# Designing a minibinder against a Bifidobacterium HNH endonuclease

Target, an HNH endonuclease from Bifidobacterium: MNAIEAERLRRRIDAKTDKQAGGHWIWTAHADSSGHPVISIGNKPRQARRVAYELAHGTVPAGMVVTAICGVPACVNPGHLEAVTRSQADTRRKASSLSTTGVRGVTWRKDRNCYLVAIRINGRRHRKSGFHTIEEAARYIQTMRNQ

Starting binder: SRRDMARARIKDMEKHPKKYSSKDIDRFIDNIDFIVENLDIFKELLKVLQKKYPKKRNLIKIVQKDIASLKEMQ

Predicted structure:
Amino acid sequence: MNAIEAERLRRRIDAKTDKQAGGHWIWTAHADSSGHPVISIGNKPRQARRVAYELAHGTVPAGMVVTAICGVPACVNPGHLEAVTRSQADTRRKASSLSTTGVRGVTWRKDRNCYLVAIRINGRRHRKSGFHTIEEAARYIQTMRNQ
Amino acid sequence: SRRDMARARIKDMEKHPKKYSSKDIDRFIDNIDFIVENLDIFKELLKVLQKKYPKKRNLIKIVQKDIASLKEMQ
Repeated sequence: MNAIEAERLRRRIDAKTDKQAGGHWIWTAHADSSGHPVISIGNKPRQARRVAYELAHGTVPAGMVVTAICGVPACVNPGHLEAVTRSQADTRRKASSLSTTGVRGVTWRKDRNCYLVAIRINGRRHRKSGFHTIEEAARYIQTMRNQ
Repeated sequence: SRRDMARARIKDMEKHPKKYSSKDIDRFIDNIDFIVENLDIFKELLKVLQKKYPKKRNLIKIVQKDIASLKEMQ
């Protein structure tokens, strides 16, 4: 990919994202039937997270997929993405079947662009929203566990 | 030309707005990128989106950002 094509793609991605607190680049355009952000290049649909990752970090081997480590499905910030094998991606999906963040009780709220903590500790329910990073949400959970 | 086809699509969107889904328009926006000197085409598209698709706020914002970015490059 030449420098002109790369700059065009960076501009296309920038136009289709809203930057949010916590460093998330929230995709605002079309997603495929599986909910994956899609960008059209030469009339061919491409996975926007893979395009964003490759623009920043270089080519991803064919046996690998790009996933968001922040647990925000629509995030395309290359700083929140990692390249993993399909086997690793499958293992992570099974392990986090209750949450896309991979942290029990922590979910992303698309309507508010923040994380929600909803968890029960020693029979007590704890529910709080407004967290912008998984780290903030995890600290809250740890605080509640230490009470 | 790609230019003529794009302008024809925009006119058709204005005339028959129910014909085009968000997905159709999203793909069309990406295809405009391949047209040389495309600022005027994005401006035409913006006018039709605001007039005939006012509820598609995400698409309007995308085209507004494209226009702003292209002006900055000139």

All structures and outcomes here are computed rather than measured, with each effect judged by comparing predicted interfaces.

## Around the target's arginine-rich helix

What does D33S/K65L do to the starting binder, our initial parent sequence? Binder D33, in a loop, forms salt bridges with target R11 and R12 and rests against R8. Binder K65, in helix 4, lies on target A15 and hydrogen-bonds to the T17 backbone.

Prediction: The modelled interface deteriorates sharply, so the parent sequence stays. S33 touches and hydrogen-bonds to target R12, while L65 keeps only the A15 contact. Binder N58 gains a bond to the target T28 backbone, but binder K61 loses its salt bridge to target D18 and binder F34 leaves target R8. Lost charge pairing probably contributes, though the mutations cannot be separated.

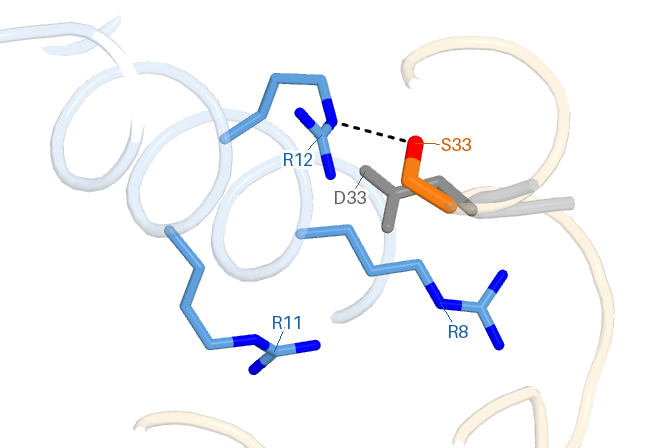
D33S beside target R8, R11 and R12, with the old side chain in gray, the new one in orange and target residues in blue. In every panel, a dashed line is a polar contact in that particular model; the discussion ignores those that don't recur across predictions.

Can a positive charge serve in that loop? R27V/D33K replaces the same aspartate with lysine and changes binder R27, in helix 2, which only grazes target S40 and N43.

Prediction: This variant underperforms badly in silico and is dropped. No reliable binding pose emerges. Lysine facing a cluster of arginines is a plausible cause, although R27V may contribute.

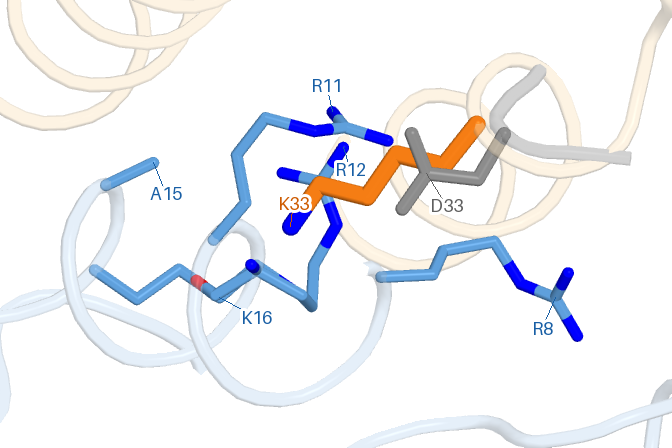
D33K overlaid on the parent pose, near target R8, R11 and R12.

What follows from D66G, which removes a helix 4 side chain that forms a salt bridge with target R12?

Prediction: The mutation is predicted to destabilize the complex severely, and the binder's placement becomes uncertain. Glycine offers no side chain to the target and tends to loosen helices, so the missing charge need not be the cause.

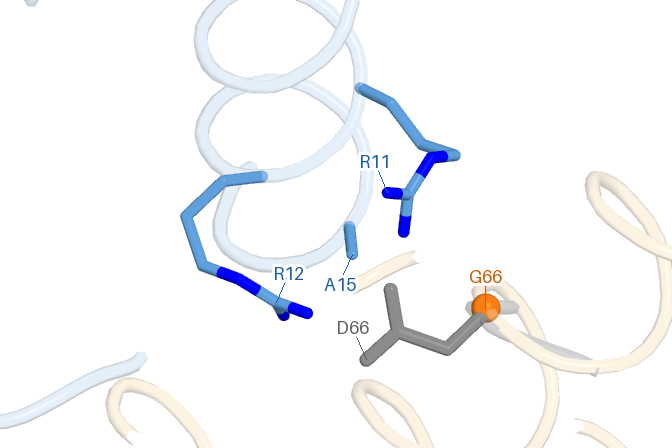
D66G overlaid on the parent pose, near target R11, R12 and A15.

## Helix 2 and its surroundings

How does D30N/M73D fare? Binder D30, in helix 2, forms salt bridges with target R12 and K16, lies against R12 and S40, and hydrogen-bonds to the S40 backbone. Binder M73, at the end of helix 4, just brushes target R11.

Prediction: The modelled interface deteriorates greatly, with no dependable pose. Asparagine has nearly the shape of aspartate but no charge, which suggests that the charge matters, though M73D clouds the comparison.

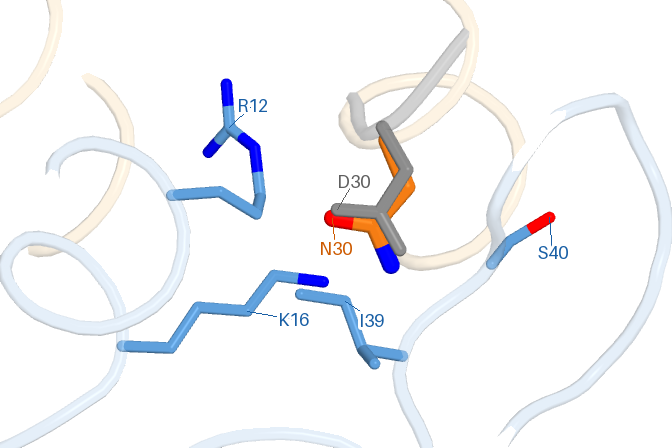
D30N from D30N/M73D, overlaid on the parent pose near target R12, K16 and S40.

What about I29M, a longer, more flexible side chain at a helix 2 position that scarcely reaches target R12?

Prediction: The variant underperforms in silico and is set aside. M29 does settle against target R12, but the binder shifts. New contacts form with target S40, R11 and R8, while binder K23 and D26 lose their hold on target H30. The gains apparently do not repay that loss.

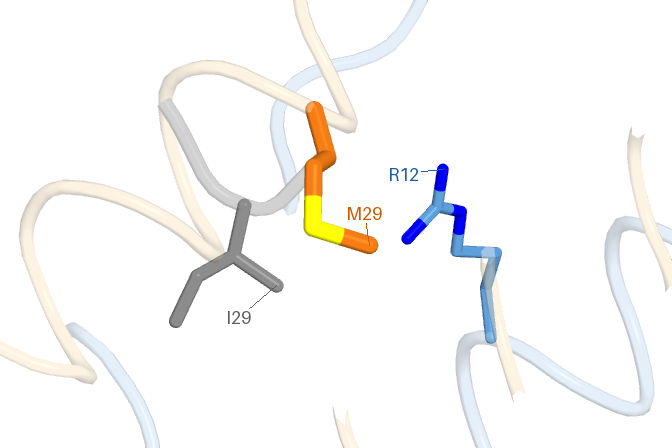
I29M beside target R12.

What happens when D26R reverses a charge in helix 2? Binder D26 forms a salt bridge with target K16, sits against target H30 and hydrogen-bonds to its backbone.

Prediction: A large destabilization of the complex is predicted, and no convincing pose remains. Arginine probably repels target K16 and may be too long for the space beside H30.

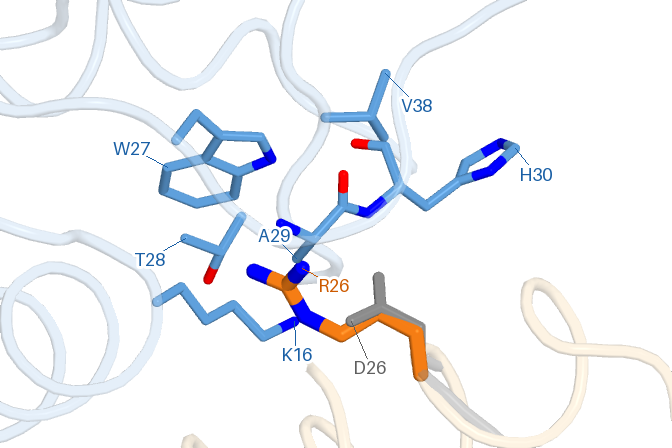
D26R overlaid on the parent pose, near target K16, A29 and H30.

Does asparagine at binder position 30 behave differently in D30N/F42I? D30 pairs with target R12 and K16, while binder F42, in helix 3, is only marginally in contact with R12.

Prediction: Again the variant falls far short in silico and has no settled pose. D30N is common to this variant and D30N/M73D, making it the likelier cause, though it is never tested alone.

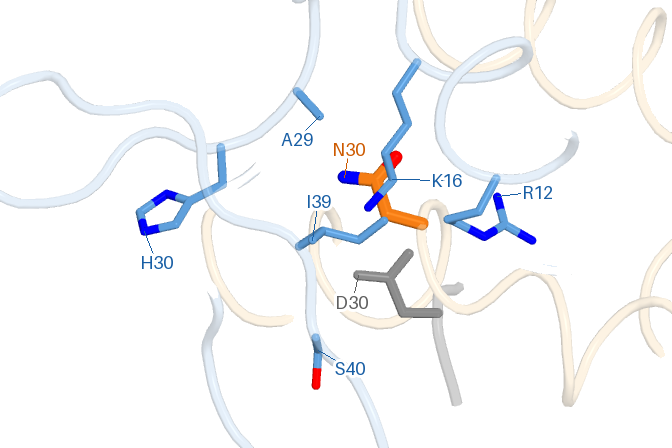
D30N from D30N/F42I, overlaid on the parent pose near target R12, K16 and S40.

## The surface around target A15 and K16

What is the effect of I62A? Binder I62, in helix 4, nestles against target A15, K16 and A29.

Prediction: The modelled interface deteriorates drastically, and the binder cannot be placed with confidence. Alanine is probably too short to cover the nonpolar patch formed by the target's alanines and the stem of its lysine.

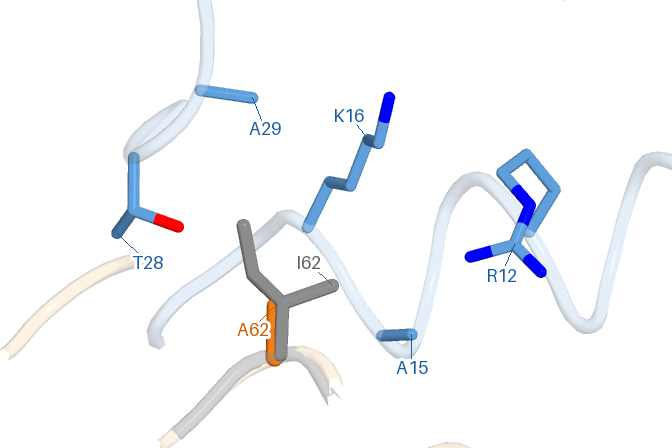
I62A overlaid on the parent pose, near target A15, K16 and A29.

Could a hydroxyl stand in for the carboxylate that pairs with target R12 and K16? D30T/L70I makes that exchange and also alters binder L70, in helix 4, which lightly touches target R11.

Prediction: The pair is predicted to destabilize the complex strongly, leaving no trustworthy pose. Threonine can hydrogen-bond but cannot form salt bridges, which fits the asparagine results. L70I may add to the cost.

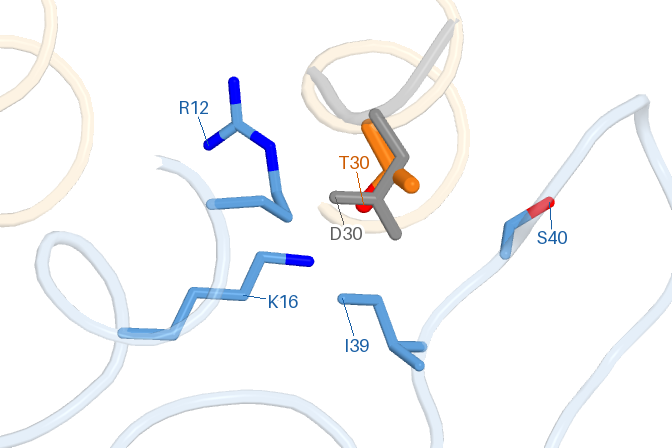
D30T overlaid on the parent pose, near target R12, K16 and S40.

How does I29K/K61R compare with the parent sequence? Binder I29 lies at the fringe of target R12, and binder K61, in helix 4, forms a salt bridge with target D18.

Prediction: It underperforms by a wide margin in silico, without a well-defined pose. K61R preserves its charge, so suspicion leans toward the new lysine near target R12, but neither mutation is isolated.

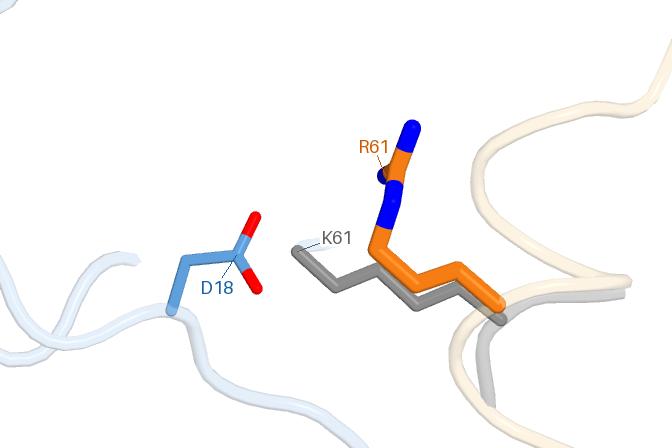
K61R overlaid on the parent pose, near target D18.

## The binder's loop and the flanks of the site

Arginines can stack against aromatic rings, so what does D33W do in place of the salt bridges to target R11 and R12?

Prediction: The modelled interface deteriorates heavily, and no credible pose is found. Any stacking seems unable to compensate for the lost charge and the added bulk.

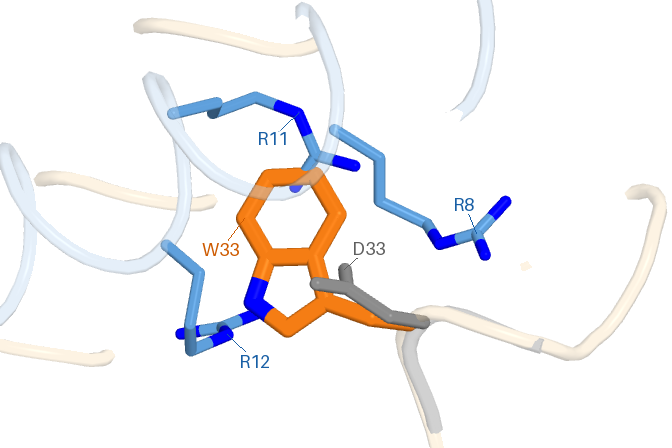
D33W overlaid on the parent pose, near target R8, R11 and R12.

And what of D33R alone, at the same position facing target R8, R11 and R12?

Prediction: This too is predicted to destabilize the complex greatly, with the pose unresolved. As a single mutation, it supports the inference that the target's arginines repel a positive charge here.

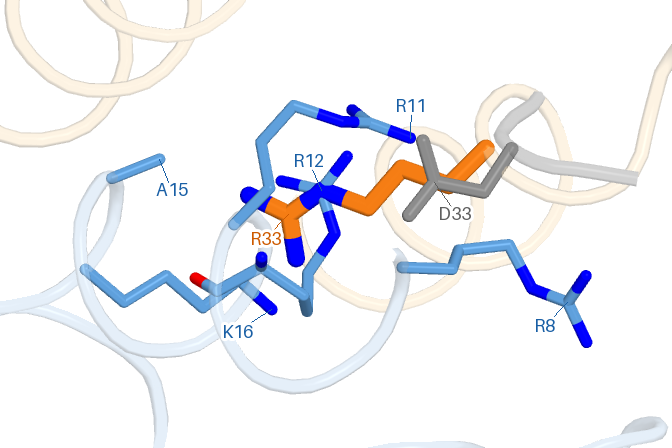
D33R overlaid on the parent pose, near target R8, R11 and R12.

What comes of placing rings on opposite flanks with K23H/S69Y? Binder K23, in helix 2, leans on target H30, and binder S69, in helix 4, touches target R11.

Prediction: The modelled interface improves, and this variant becomes the parent sequence. H23 stays against target H30 and adds a hydrogen bond to it, while Y69 lies on target R11. Binder N58 also gains a bond to the target T28 backbone. The added bonds and the removal of a positive charge near a basic surface may help, but the mutations share the credit.

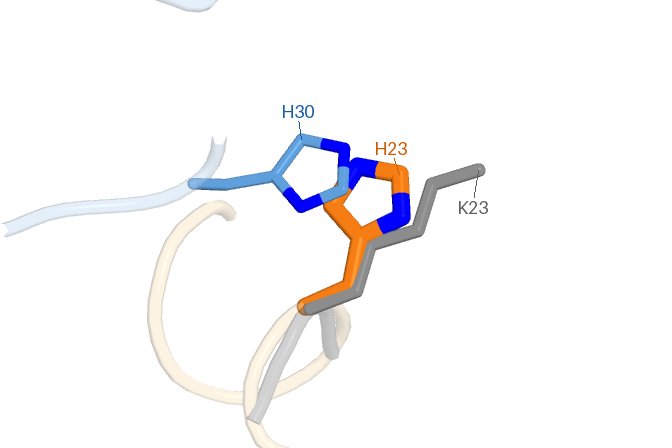
K23H beside target H30.

Are conservative exchanges tolerated in D33N/I62L? Binder D33 pairs with target R11 and R12, and binder I62 covers target A15, K16 and A29.

Prediction: The variant underperforms markedly in silico and is discarded. N33 makes no persistent contact, and L62 keeps target A15 and K16 but misses A29. Nearby, binder N58, K61 and K65 lose contacts with target T28, D18 and T17, respectively. Both the missing charge and the altered branching could be responsible.

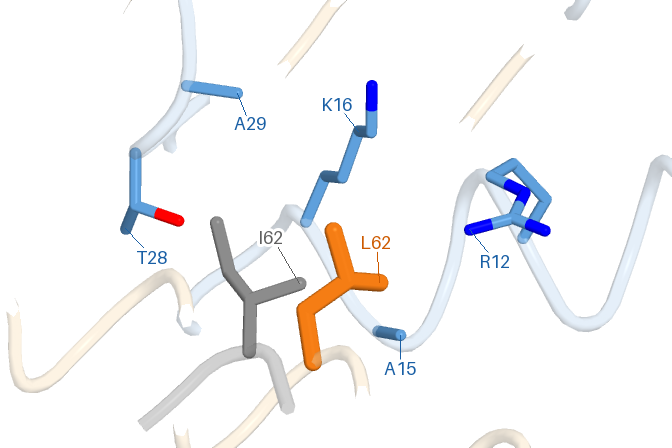
I62L among target A15, K16 and A29.

What changes when Y69A removes the binder ring that rests on target R11?

Prediction: The modelled interface is essentially unchanged, and the parent sequence keeps Y69. Alanine still touches target R11, so the ring appears dispensable. This points tentatively to H23 as the more useful half of K23H/S69Y.

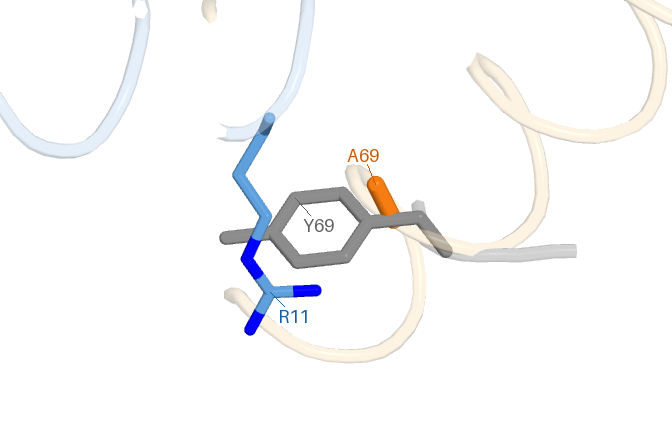
Y69A beside target R11.

How does a nonpolar side chain do in D30I, replacing the salt bridges to target R12 and K16 and the hydrogen bond to the S40 backbone?

Prediction: On its own, this mutation is predicted to destabilize the complex profoundly, and the pose is no longer reliable. Isoleucine can satisfy none of those polar partners. Together with the asparagine and threonine variants, this suggests that position 30 needs its negative charge.

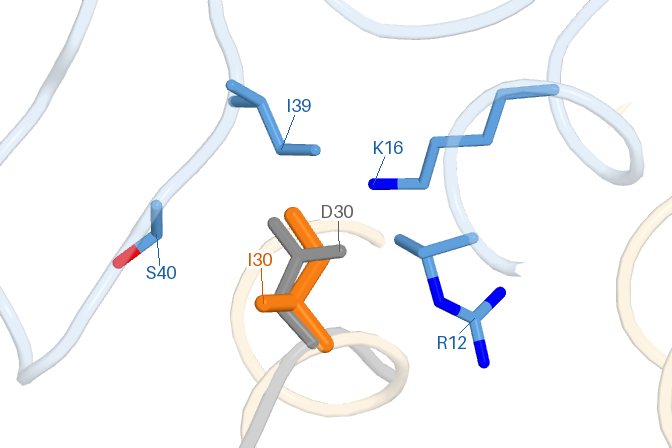
D30I overlaid on the parent pose, near target R12, K16 and S40.

What do smaller side chains bring in H23T/D33A? Binder H23 touches and hydrogen-bonds to target H30, while binder D33 meets target R8, R11 and R12.

Prediction: The modelled interface deteriorates, so neither mutation is kept. T23 preserves the contact and hydrogen bond with target H30, but A33 merely touches target R12, and binder D30 no longer rests on target S40. The lost salt bridges at position 33 are the likelier cause.

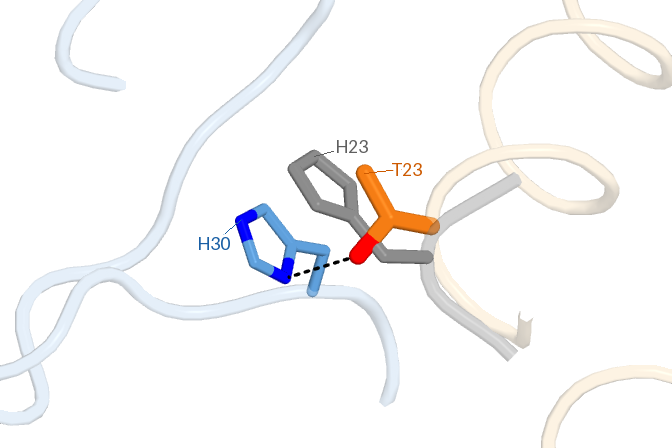
H23T beside target H30.

## Helix 4 along the target's helix

Where does K65Y/Y69M lead? In the parent sequence, binder K65 lies on target A15, hydrogen-bonds to the T17 backbone and forms a salt bridge with D18. Binder Y69 rests on target R11.

Prediction: The variant underperforms in silico and is not carried forward. Y65 contacts target R11 and A15 and hydrogen-bonds to D14, while M69 spreads over target E7, R8 and R11. The binder shifts, gaining contacts with target R8 and R12 but weakening its grip on H30 and losing the salt bridge from binder D30 to target K16. As with I29M, new contacts seem to come at the expense of more valuable ones.

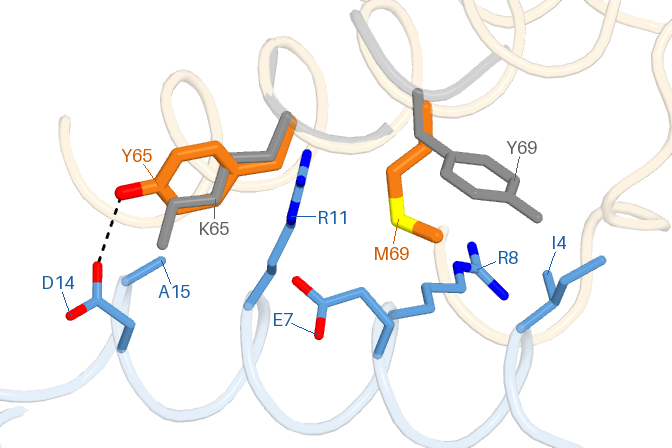
K65Y/Y69M near target E7, R8, R11, D14 and A15, with the parent binder overlaid on the new pose.

What does methionine do in D66M? In the parent sequence, binder D66 forms salt bridges with target R11 and R12.

Prediction: The mutation is predicted to stabilize the complex, and it is kept. M66 only skims target R12 and A15, while binder D30 now nestles against R12. These contacts do not fully explain the gain. The charge appears dispensable, and the contrast with D66G may reflect methionine's bulk and preference for helices.

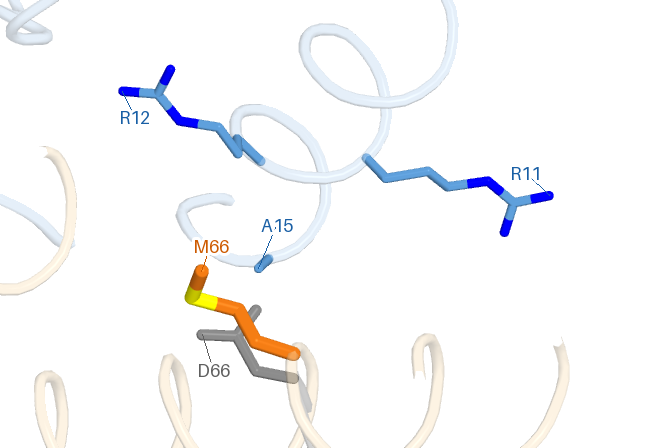
D66M near target R11, R12 and A15.

## What the target wants from a binder

The best design carries K23H/D66M/S69Y, greatly outperforms the starting binder in silico and has a confidently predicted interface.

Final binder: SRRDMARARIKDMEKHPKKYSSHDIDRFIDNIDFIVENLDIFKELLKVLQKKYPKKRNLIKIVQKMIAYLKEMQ

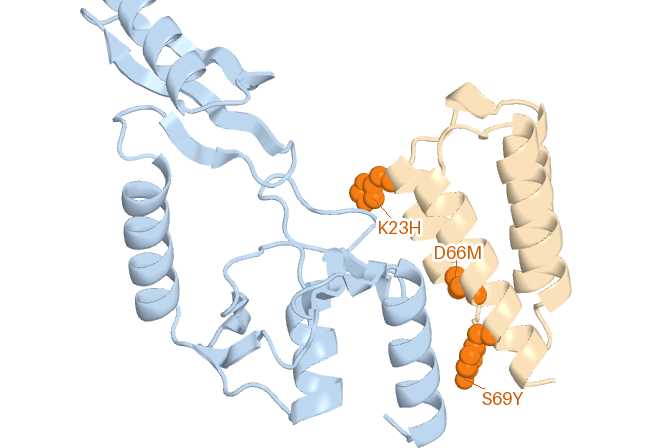
The final complex, with the target in pale blue, the binder in pale orange and the side chains changed from the start as orange spheres.

The predictions favor aspartates at binder positions 26 and 30, pairing with target K16 and R12 and hydrogen-bonding to the backbone at target H30 and S40. They also favor keeping binder D33: every variant replacing it does worse, although it is not among the final model's steady contacts, where binder F34 and I35 meet the arginine cluster instead.

In helix 4, the models favor isoleucine at position 62 to cover target A15, K16 and A29. Binder K61 and K65 suit target D18, though neither is tested alone. Methionine is preferred to aspartate at position 66, and position 69 accepts tyrosine or alanine. On the other flank, a hydrogen-bonding residue such as histidine at position 23 appears to suit target H30.

The predictions disfavor positive charges facing the target's arginines and K16, uncharged residues at positions 30 and 33, alanine at 62, glycine at 66, and extra contacts that draw the binder away from target H30.